# Editing a minibinder against TonB

The target was the energy transducer TonB from Gemmatimonas sp.

Target sequence: MPDERPQMLNDDLPFRYPVAMYQRKVQGNVILRLFVDADGRVVPDSIRIAEPSGHAALDSAALAGASQLRFRPARLRGTPMAVVLRYPVHFRHPQGAPLPADSL

Starting binder sequence: MDDYEIEVSRGGRTMSVSRLNATPEQAIFKAMEIAADIPPLPEIVMAVDADEDDDGNIRLELRAIADERDEDGEEREVYIDYRSRIRRLRRRR

Predicted structure:
Amino acid sequence: MPDERPQMLNDDLPFRYPVAMYQRKVQGNVILRLFVDADGRVVPDSIRIAEPSGHAALDSAALAGASQLRFRPARLRGTPMAVVLRYPVHFRHPQGAPLPADSL
Amino acid sequence: MDDYEIEVSRGGRTMSVSRLNATPEQAIFKAMEIAADIPPLPEIVMAVDADEDDDGNIRLELRAIADERDEDGEEREVYIDYRSRIRRLRRRR
């Protein structure tokens, strides 16, 4: 059991809403699977889409930003550990209806 | 890169067997990814121990952590331990 779970450190999320999708008010969730090393860095070659949004542009935007994520690493008995993590990326438009993932 | 056979087991029972042409690091990641896809789907999988022998075979101890809610809305952690044997396959060519 971990003493600490990974904690995302970025002040601003590195995911840019694609302009065409934003203009069309297209929303979605991309669930990424990330390998986060013991230094809290996402290993770029390990980034996978676990659950696509249904929109290739949103999926691409999630992949493009994921390597910029920084984490406080997971710890077990005080020792930083590498982990595989499911990480949701939410693309929400101010005029869009809430999606189920918004309640989390 | 080598061909690997990746077995993931729980409590002595094989849950998955896969093959992958990969580096050792990619093979380890694949084993963790397989565990992450076994229900109850965890938020986190850790490699809590890893050992590589002289033949390039890798043994992993994995821990998966999932959150679940009971009908009262109380959140509880579920801990699942897996083992993985990652065997380097040789080709005679």

All structures and binding outcomes described here came from computation, and none was measured.

## p.Lys30Arg and p.Ala36Asn

Both edits lay in the binder's first helix, where Lys30 had no stable target contact and Ala36 grazed the target's Arg33 and Val84. With both applied, predicted binding went up, and this variant became the current lead.

Arg30 made no stable contact either, but Asn36 packed against Arg33 and Val84 and formed a backbone hydrogen bond to the target's Arg86. Binder Asp37 also gained a salt bridge with Arg86. Better engagement of these arginines probably helped, although neither edit was tested alone.

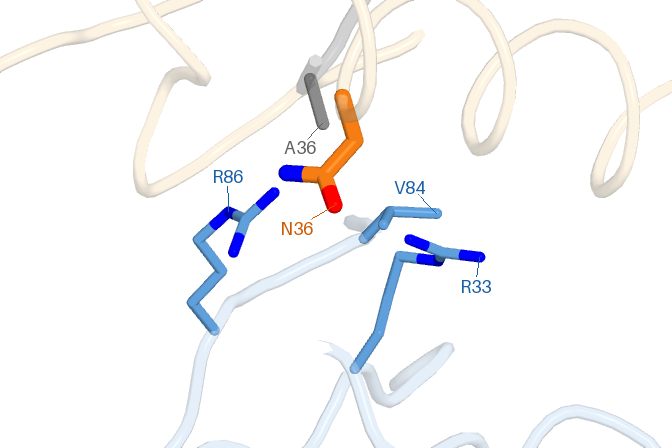
The p.Ala36Asn edit beside target Arg33, Val84 and Arg86, with the old side chain gray, the new one orange and target residues blue. Only one of the repeated predictions is pictured each time, with dashes for its possible hydrogen bonds; some don't hold up in repeat predictions, and the text doesn't count them.

## p.Asn36Tyr and p.Arg63Trp

Binder Asn36 lay against the target's Arg33, Val84 and Arg86, while Arg63, in binder strand 4, brushed target Met1. The pair was a probable impairment of binding, and a large one.

No reliable bound structure emerged. Either bulky ring might have crowded the interface, and the lead was unchanged.

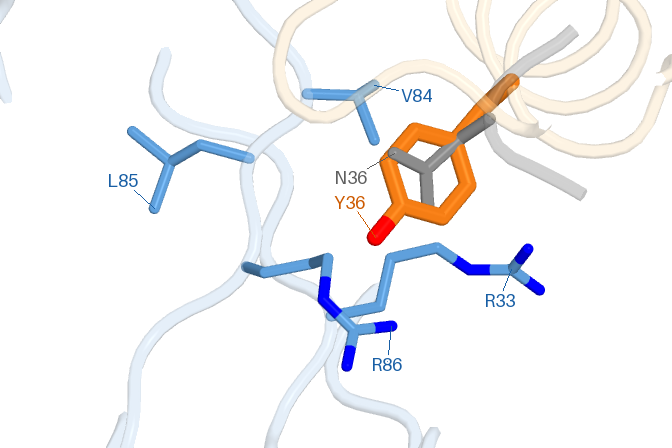
The p.Asn36Tyr edit with target Arg33, Val84, Leu85 and Arg86.

## p.Phe29Met

Phe29, in the binder's first helix, rested on the target's Phe35. One would have expected the methionine variant to bind more tightly than the current lead, which it replaced.

Met29 kept the Phe35 contact and reached target Ser46, while binder Asn36 added a hydrogen bond to target Arg86. A flexible chain may have let the helix settle better than a rigid ring did.

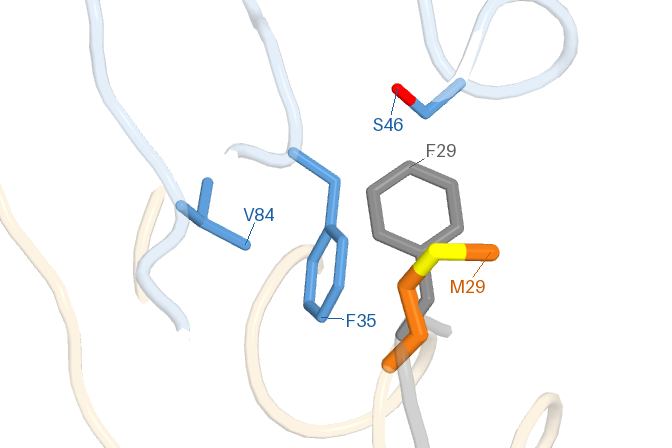
The p.Phe29Met edit with target Phe35, Ser46 and Val84.

## p.Leu41Phe and p.Met46Tyr

Binder Leu41, in a loop, lightly touched target Glu51 and Arg86, and Met46, in strand 3, packed against target Pro2 and Val83. The predicted affinity roughly equaled that of the current lead, so neither edit was kept.

Phe41 leaned on Arg86, Tyr46 exchanged Val83 for target Met81, and binder Asp37 lost its salt bridge with target Arg33. Gains and losses may have cancelled.

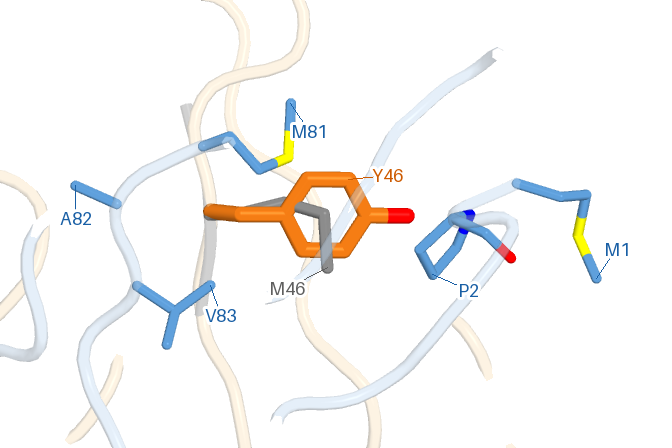
The p.Met46Tyr edit with target Pro2, Met81 and Val83.

## p.Ile65Tyr

Ile65, in binder strand 4, made only glancing contact with target Arg5. Tyrosine left the modelled hold on the target about as it was, and the lead stood.

Tyr65 packed against target Met1 and Arg5 and hydrogen-bonded to Arg5. Contacts with a chain end, which is often mobile, may have been worth little.

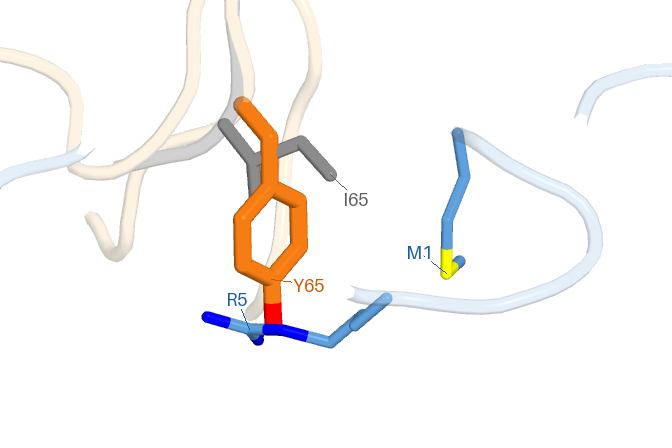
The p.Ile65Tyr edit with target Met1 and Arg5.

## p.Asp37Glu and p.Pro42Ala

The binder's helical Asp37 formed a salt bridge with target Arg33, and its loop residue Pro42 grazed target Arg86. The bottom line was poorer predicted binding, and both edits were dropped.

Glu37 kept the bridge and packed on Arg33, and Ala42 still grazed Arg86, but binder Asn36 lost a hydrogen bond to Arg86. A longer acid or a more flexible loop could have disturbed the local geometry.

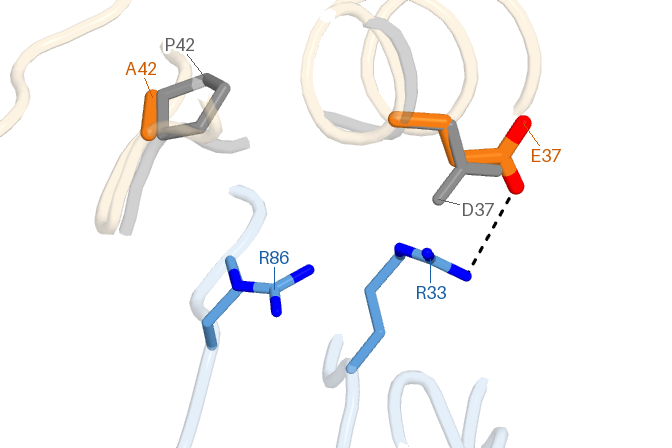
The p.Asp37Glu and p.Pro42Ala edits with target Arg33 and Arg86.

## p.Met46Phe and p.Arg63Ala

Binder Met46 sat on target Pro2 and Val83, and binder Arg63 just reached target Met1. When both were replaced, computed binding rose, making this variant the current lead.

Phe46 spread across the target's Pro2, Ala74, Met81 and Val83, while Ala63 packed on Met1. Nearby, binder Ile44 gained packing on target Pro6, Val48 on Pro2, and Ala47 formed a backbone hydrogen bond with target Ala82. The ring plausibly filled a nonpolar patch and extended the strand pairing, though removing the long, charged arginine may also have contributed.

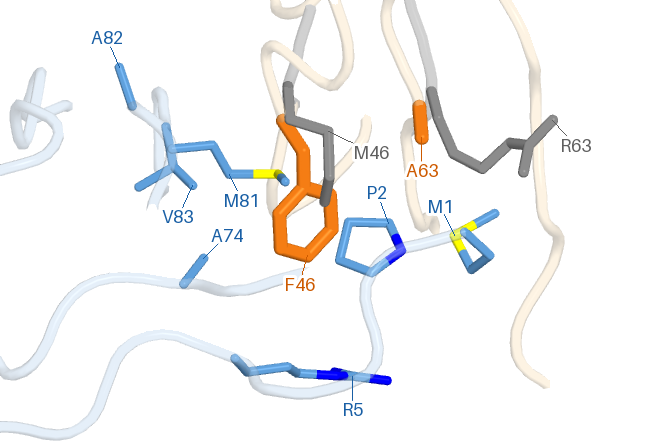
The p.Met46Phe and p.Arg63Ala edits with target Met1, Pro2, Ala74, Met81 and Val83.

## p.Met29Glu

In the current lead, the binder's helical Met29 packed only against target Phe35. Glutamate was a probable wash for binding and was not adopted.

Glu29 also packed on Phe35. Since both unbranched chains fared better than phenylalanine, shape or flexibility seemed to matter more here than hydrophobicity.

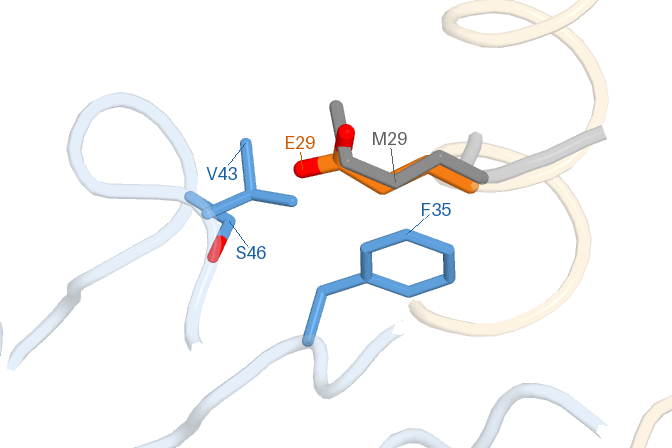
The p.Met29Glu edit with target Phe35, Val43 and Ser46.

## p.Glu77Asp

Glu77, in binder strand 5, formed a salt bridge with target Arg5. The aspartate variant was expected to bind about as tightly as the current lead, which stayed in place.

The shorter acid preserved the bridge, suggesting that Arg5 could adapt to either length.

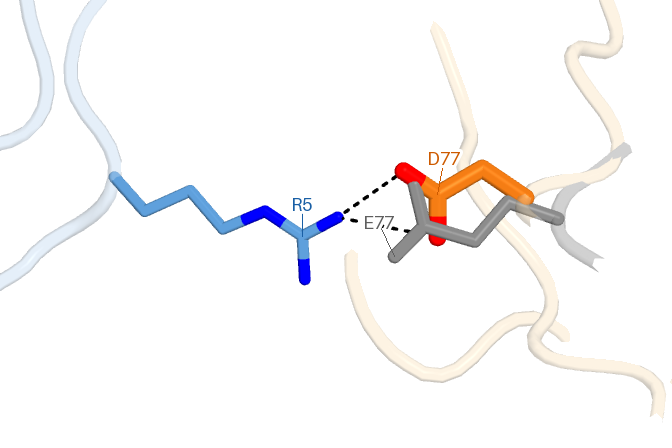
The p.Glu77Asp edit with target Arg5.

## p.Asp37Tyr and p.Glu43Leu

Binder Asp37 now bridged target Arg33 and Arg86, while Glu43, in strand 3, paired its backbone with that of Arg86. The predicted affinity trailed that of the current lead by a wide margin, so the variant was discarded.

Leu43 retained the backbone bond, but Tyr37 merely brushed Arg33. Binder Asn36 traded a hydrogen bond to Arg86 for one to Arg33. Removing acidic groups beside these arginines was the likely cost, with each edit's share unresolved.

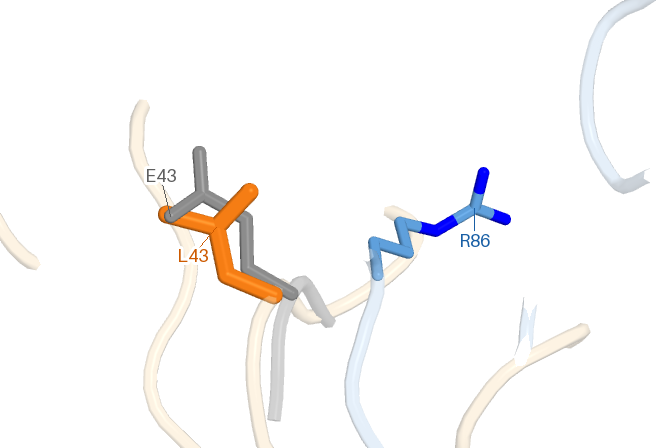
The p.Glu43Leu edit with target Arg86.

## p.Asn36Tyr and p.Ile65Trp

Binder Asn36 packed against target Arg33, Val84 and Arg86 and hydrogen-bonded to Arg86; binder Ile65 now rested on target Met1 and Arg5. The edits left the predicted hold far looser, and neither was retained.

The complex could not be modelled with confidence. Tyr36 was common to both variants with this problem, and position 65 had tolerated a ring, so crowding at 36 was the stronger suspect.

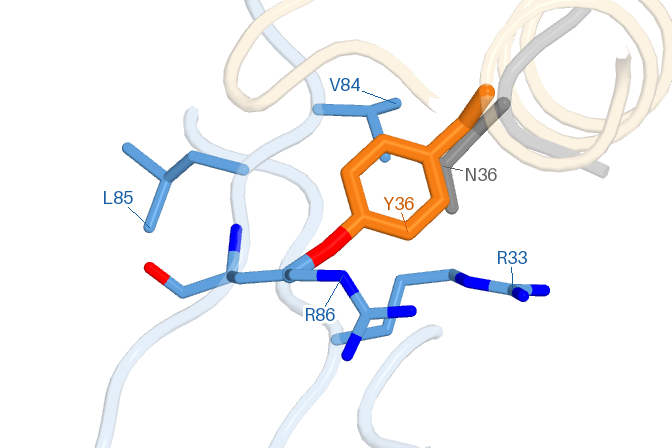
The p.Asn36Tyr edit with target Arg33, Val84, Leu85 and Arg86.

## p.Asp37Arg and p.Phe46Thr

Binder Asp37 paired with target Arg33 and Arg86, and binder Phe46 covered target Pro2, Ala74, Met81 and Val83. The net result was much poorer predicted binding, and the lead held.

Arg37 packed on Arg33 without any salt bridge, and binder Asn36 and Pro42 lost their hydrogen bonds to Arg86. Thr46 hydrogen-bonded to the backbone of target Ala82 but packed only on Pro2. New contacts from binder Asn36 to Arg33 and Ile44 to target Arg5 apparently could not offset charge repulsion and lost nonpolar packing.

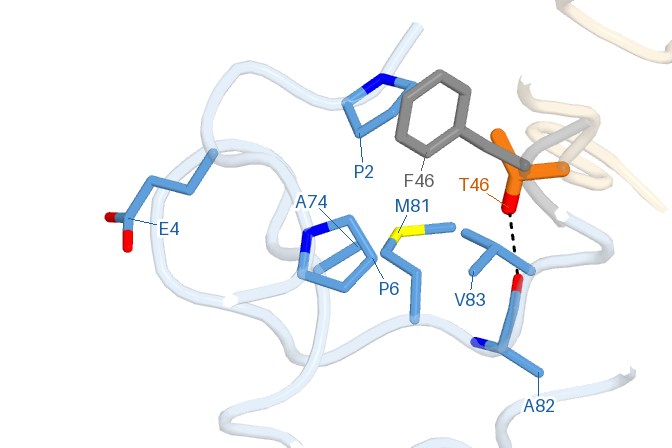
The p.Phe46Thr edit with target Pro2, Ala74, Met81, Ala82 and Val83.

## p.Asn36Ala and p.Phe46Pro

These edits replaced binder Asn36, hydrogen-bonded to target Arg86, and binder Phe46, seated on the patch around target Val83. With both applied, predicted binding fell sharply, and the variant was set aside.

Ala36 packed only on target Val84, and Pro46 only on target Pro2. Binder Ile44 shifted from target Pro6 to Arg5, and the backbone bonds from binder Pro42 to Arg86 and Ala47 to target Ala82 disappeared. Alanine lacks a polar side chain and proline tends to distort strands, so both probably contributed.

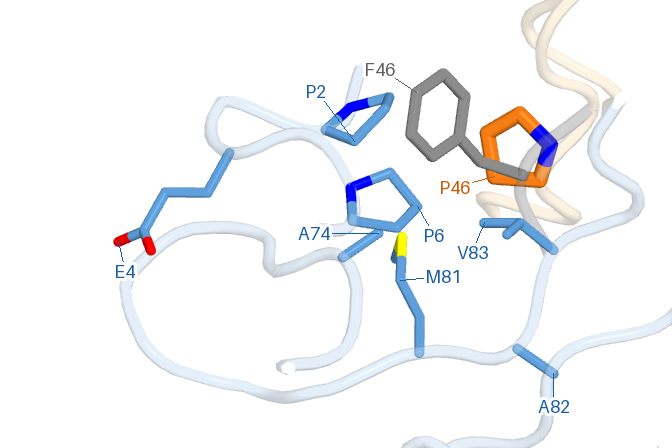
The p.Phe46Pro edit with target Pro2, Ala74, Met81, Ala82 and Val83.

## p.Ala47Val

Ala47, in binder strand 3, shared a backbone hydrogen bond with target Ala82. Valine there was a probable major impairment and was not carried forward.

Val47 lost the bond and only skimmed target Met81. Binder Phe46 slid from target Ala74 and Val83 toward Met1, and binder Val48 left target Pro2. Although valine generally suits strands, its branched side chain seemed to push this one out of position.

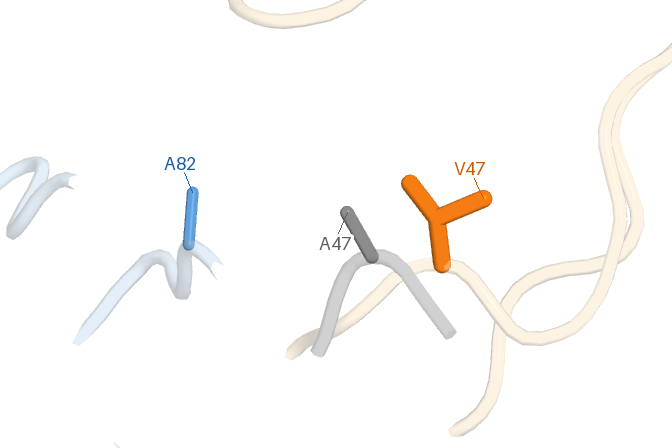
The p.Ala47Val edit with target Ala82.

## p.Leu41Tyr and p.Ala64Leu

The binder's loop residue Leu41 grazed target Arg86, and its strand 4 residue Ala64 grazed target Met1. One would have expected this variant to bind far more weakly than the current lead, which was retained.

Both new residues made the same faint contacts, but binder Ile44 lost its packing on target Pro6 and Leu85. A ring at 41 had been tolerated earlier, so Leu64 may have displaced strand 3, though neither edit was isolated.

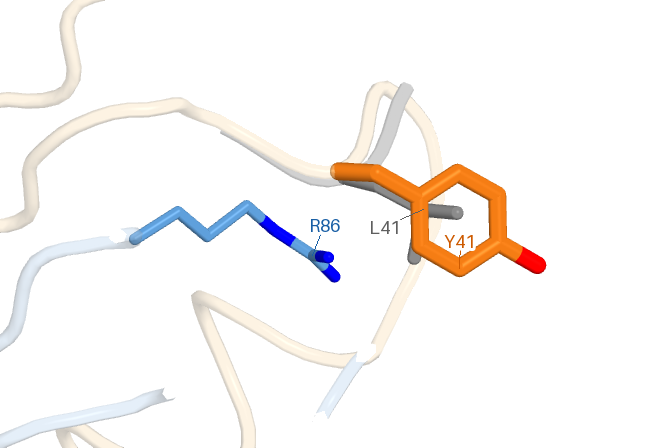
The p.Leu41Tyr edit with target Arg86.

## p.Val45Tyr

Val45, in the middle of binder strand 3, paired through its backbone with target Val84. The computed affinity with tyrosine fell far short of the current lead's, and valine was kept.

No trustworthy bound structure was obtained. The large ring may have obstructed strand pairing or upset the binder's own packing.

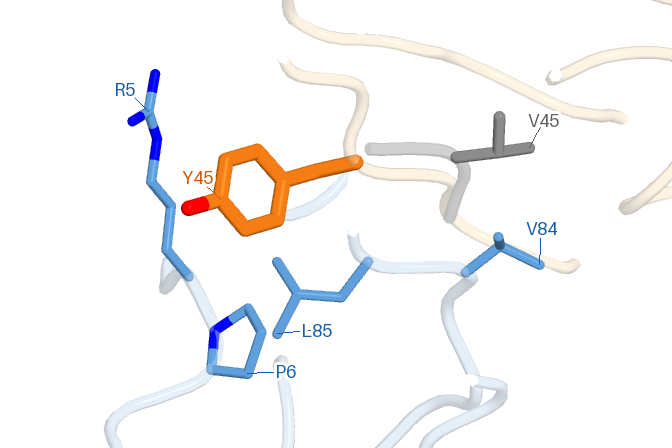
The p.Val45Tyr edit with target Arg5, Pro6, Val84 and Leu85.

## p.Val48Thr and p.Ala63Ile

Binder Val48, in strand 3, packed on target Pro2, and binder Ala63, in strand 4, on target Met1. The pair loosened the predicted hold on the target and was not adopted.

Ile63 still packed on Met1, but Thr48 left Pro2 and only brushed target Leu76. The backbone bond between binder Ala47 and target Ala82 was lost. Polarity at 48 or bulk at 63 may have lifted this end of the strand.

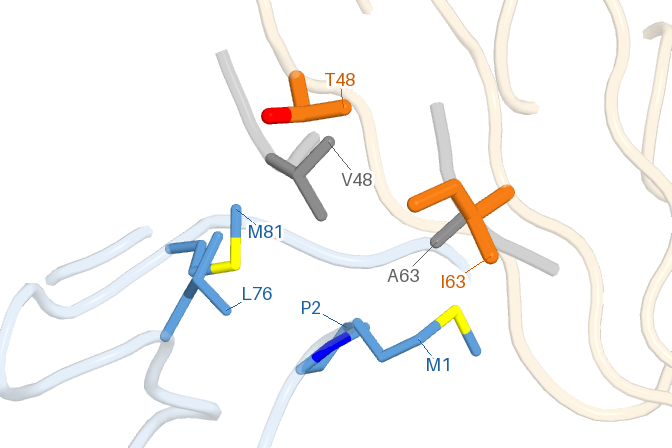
The p.Val48Thr and p.Ala63Ile edits with target Met1, Pro2, Leu76 and Met81.

## The best design and what TonB favored

The best design carried p.Phe29Met, p.Lys30Arg, p.Ala36Asn, p.Met46Phe and p.Arg63Ala. It was predicted to bind far better than the starting binder, with a confidently modelled interface.

Final binder sequence: MDDYEIEVSRGGRTMSVSRLNATPEQAIMRAMEIANDIPPLPEIVFAVDADEDDDGNIRLELAAIADERDEDGEEREVYIDYRSRIRRLRRRR

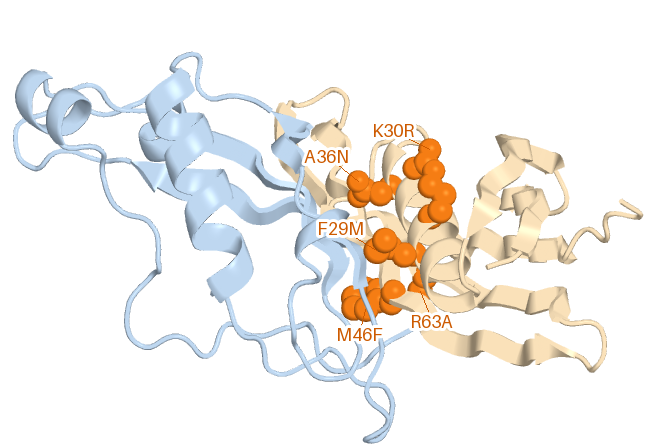
The whole final complex, with the target pale blue, the binder pale orange and side chains differing from the start as orange spheres.

The predictions favored a binder strand whose residues 43, 45 and 47 paired backbone to backbone with target Arg86, Val84 and Ala82, with compact valine at 45 and alanine at 47. Nonpolar binder side chains completed the fit: Ile44 against target Pro6, Val83 and Leu85, Phe46 across Pro2, Ala74, Met81 and Val83, and Val48 on Pro2.

On the binder's helix, they favored small, polar Asn36 and short, acidic Asp37 facing target Arg33 and Arg86. Binder Met32 packed on target Phe35, Val83 and Val84 but was never varied, and position 29 preferred a flexible chain, methionine or glutamate. Near the target's N-terminus, the binder accepted either acid at 77 and isoleucine or tyrosine at 65, and did best with alanine at 63.

The predictions argued most directly against enlarging binder residues 45 and 47. Paired edits also cautioned against a ring at 36, loss of the acid at 37, threonine or proline at 46, and extra bulk at 63 or 64.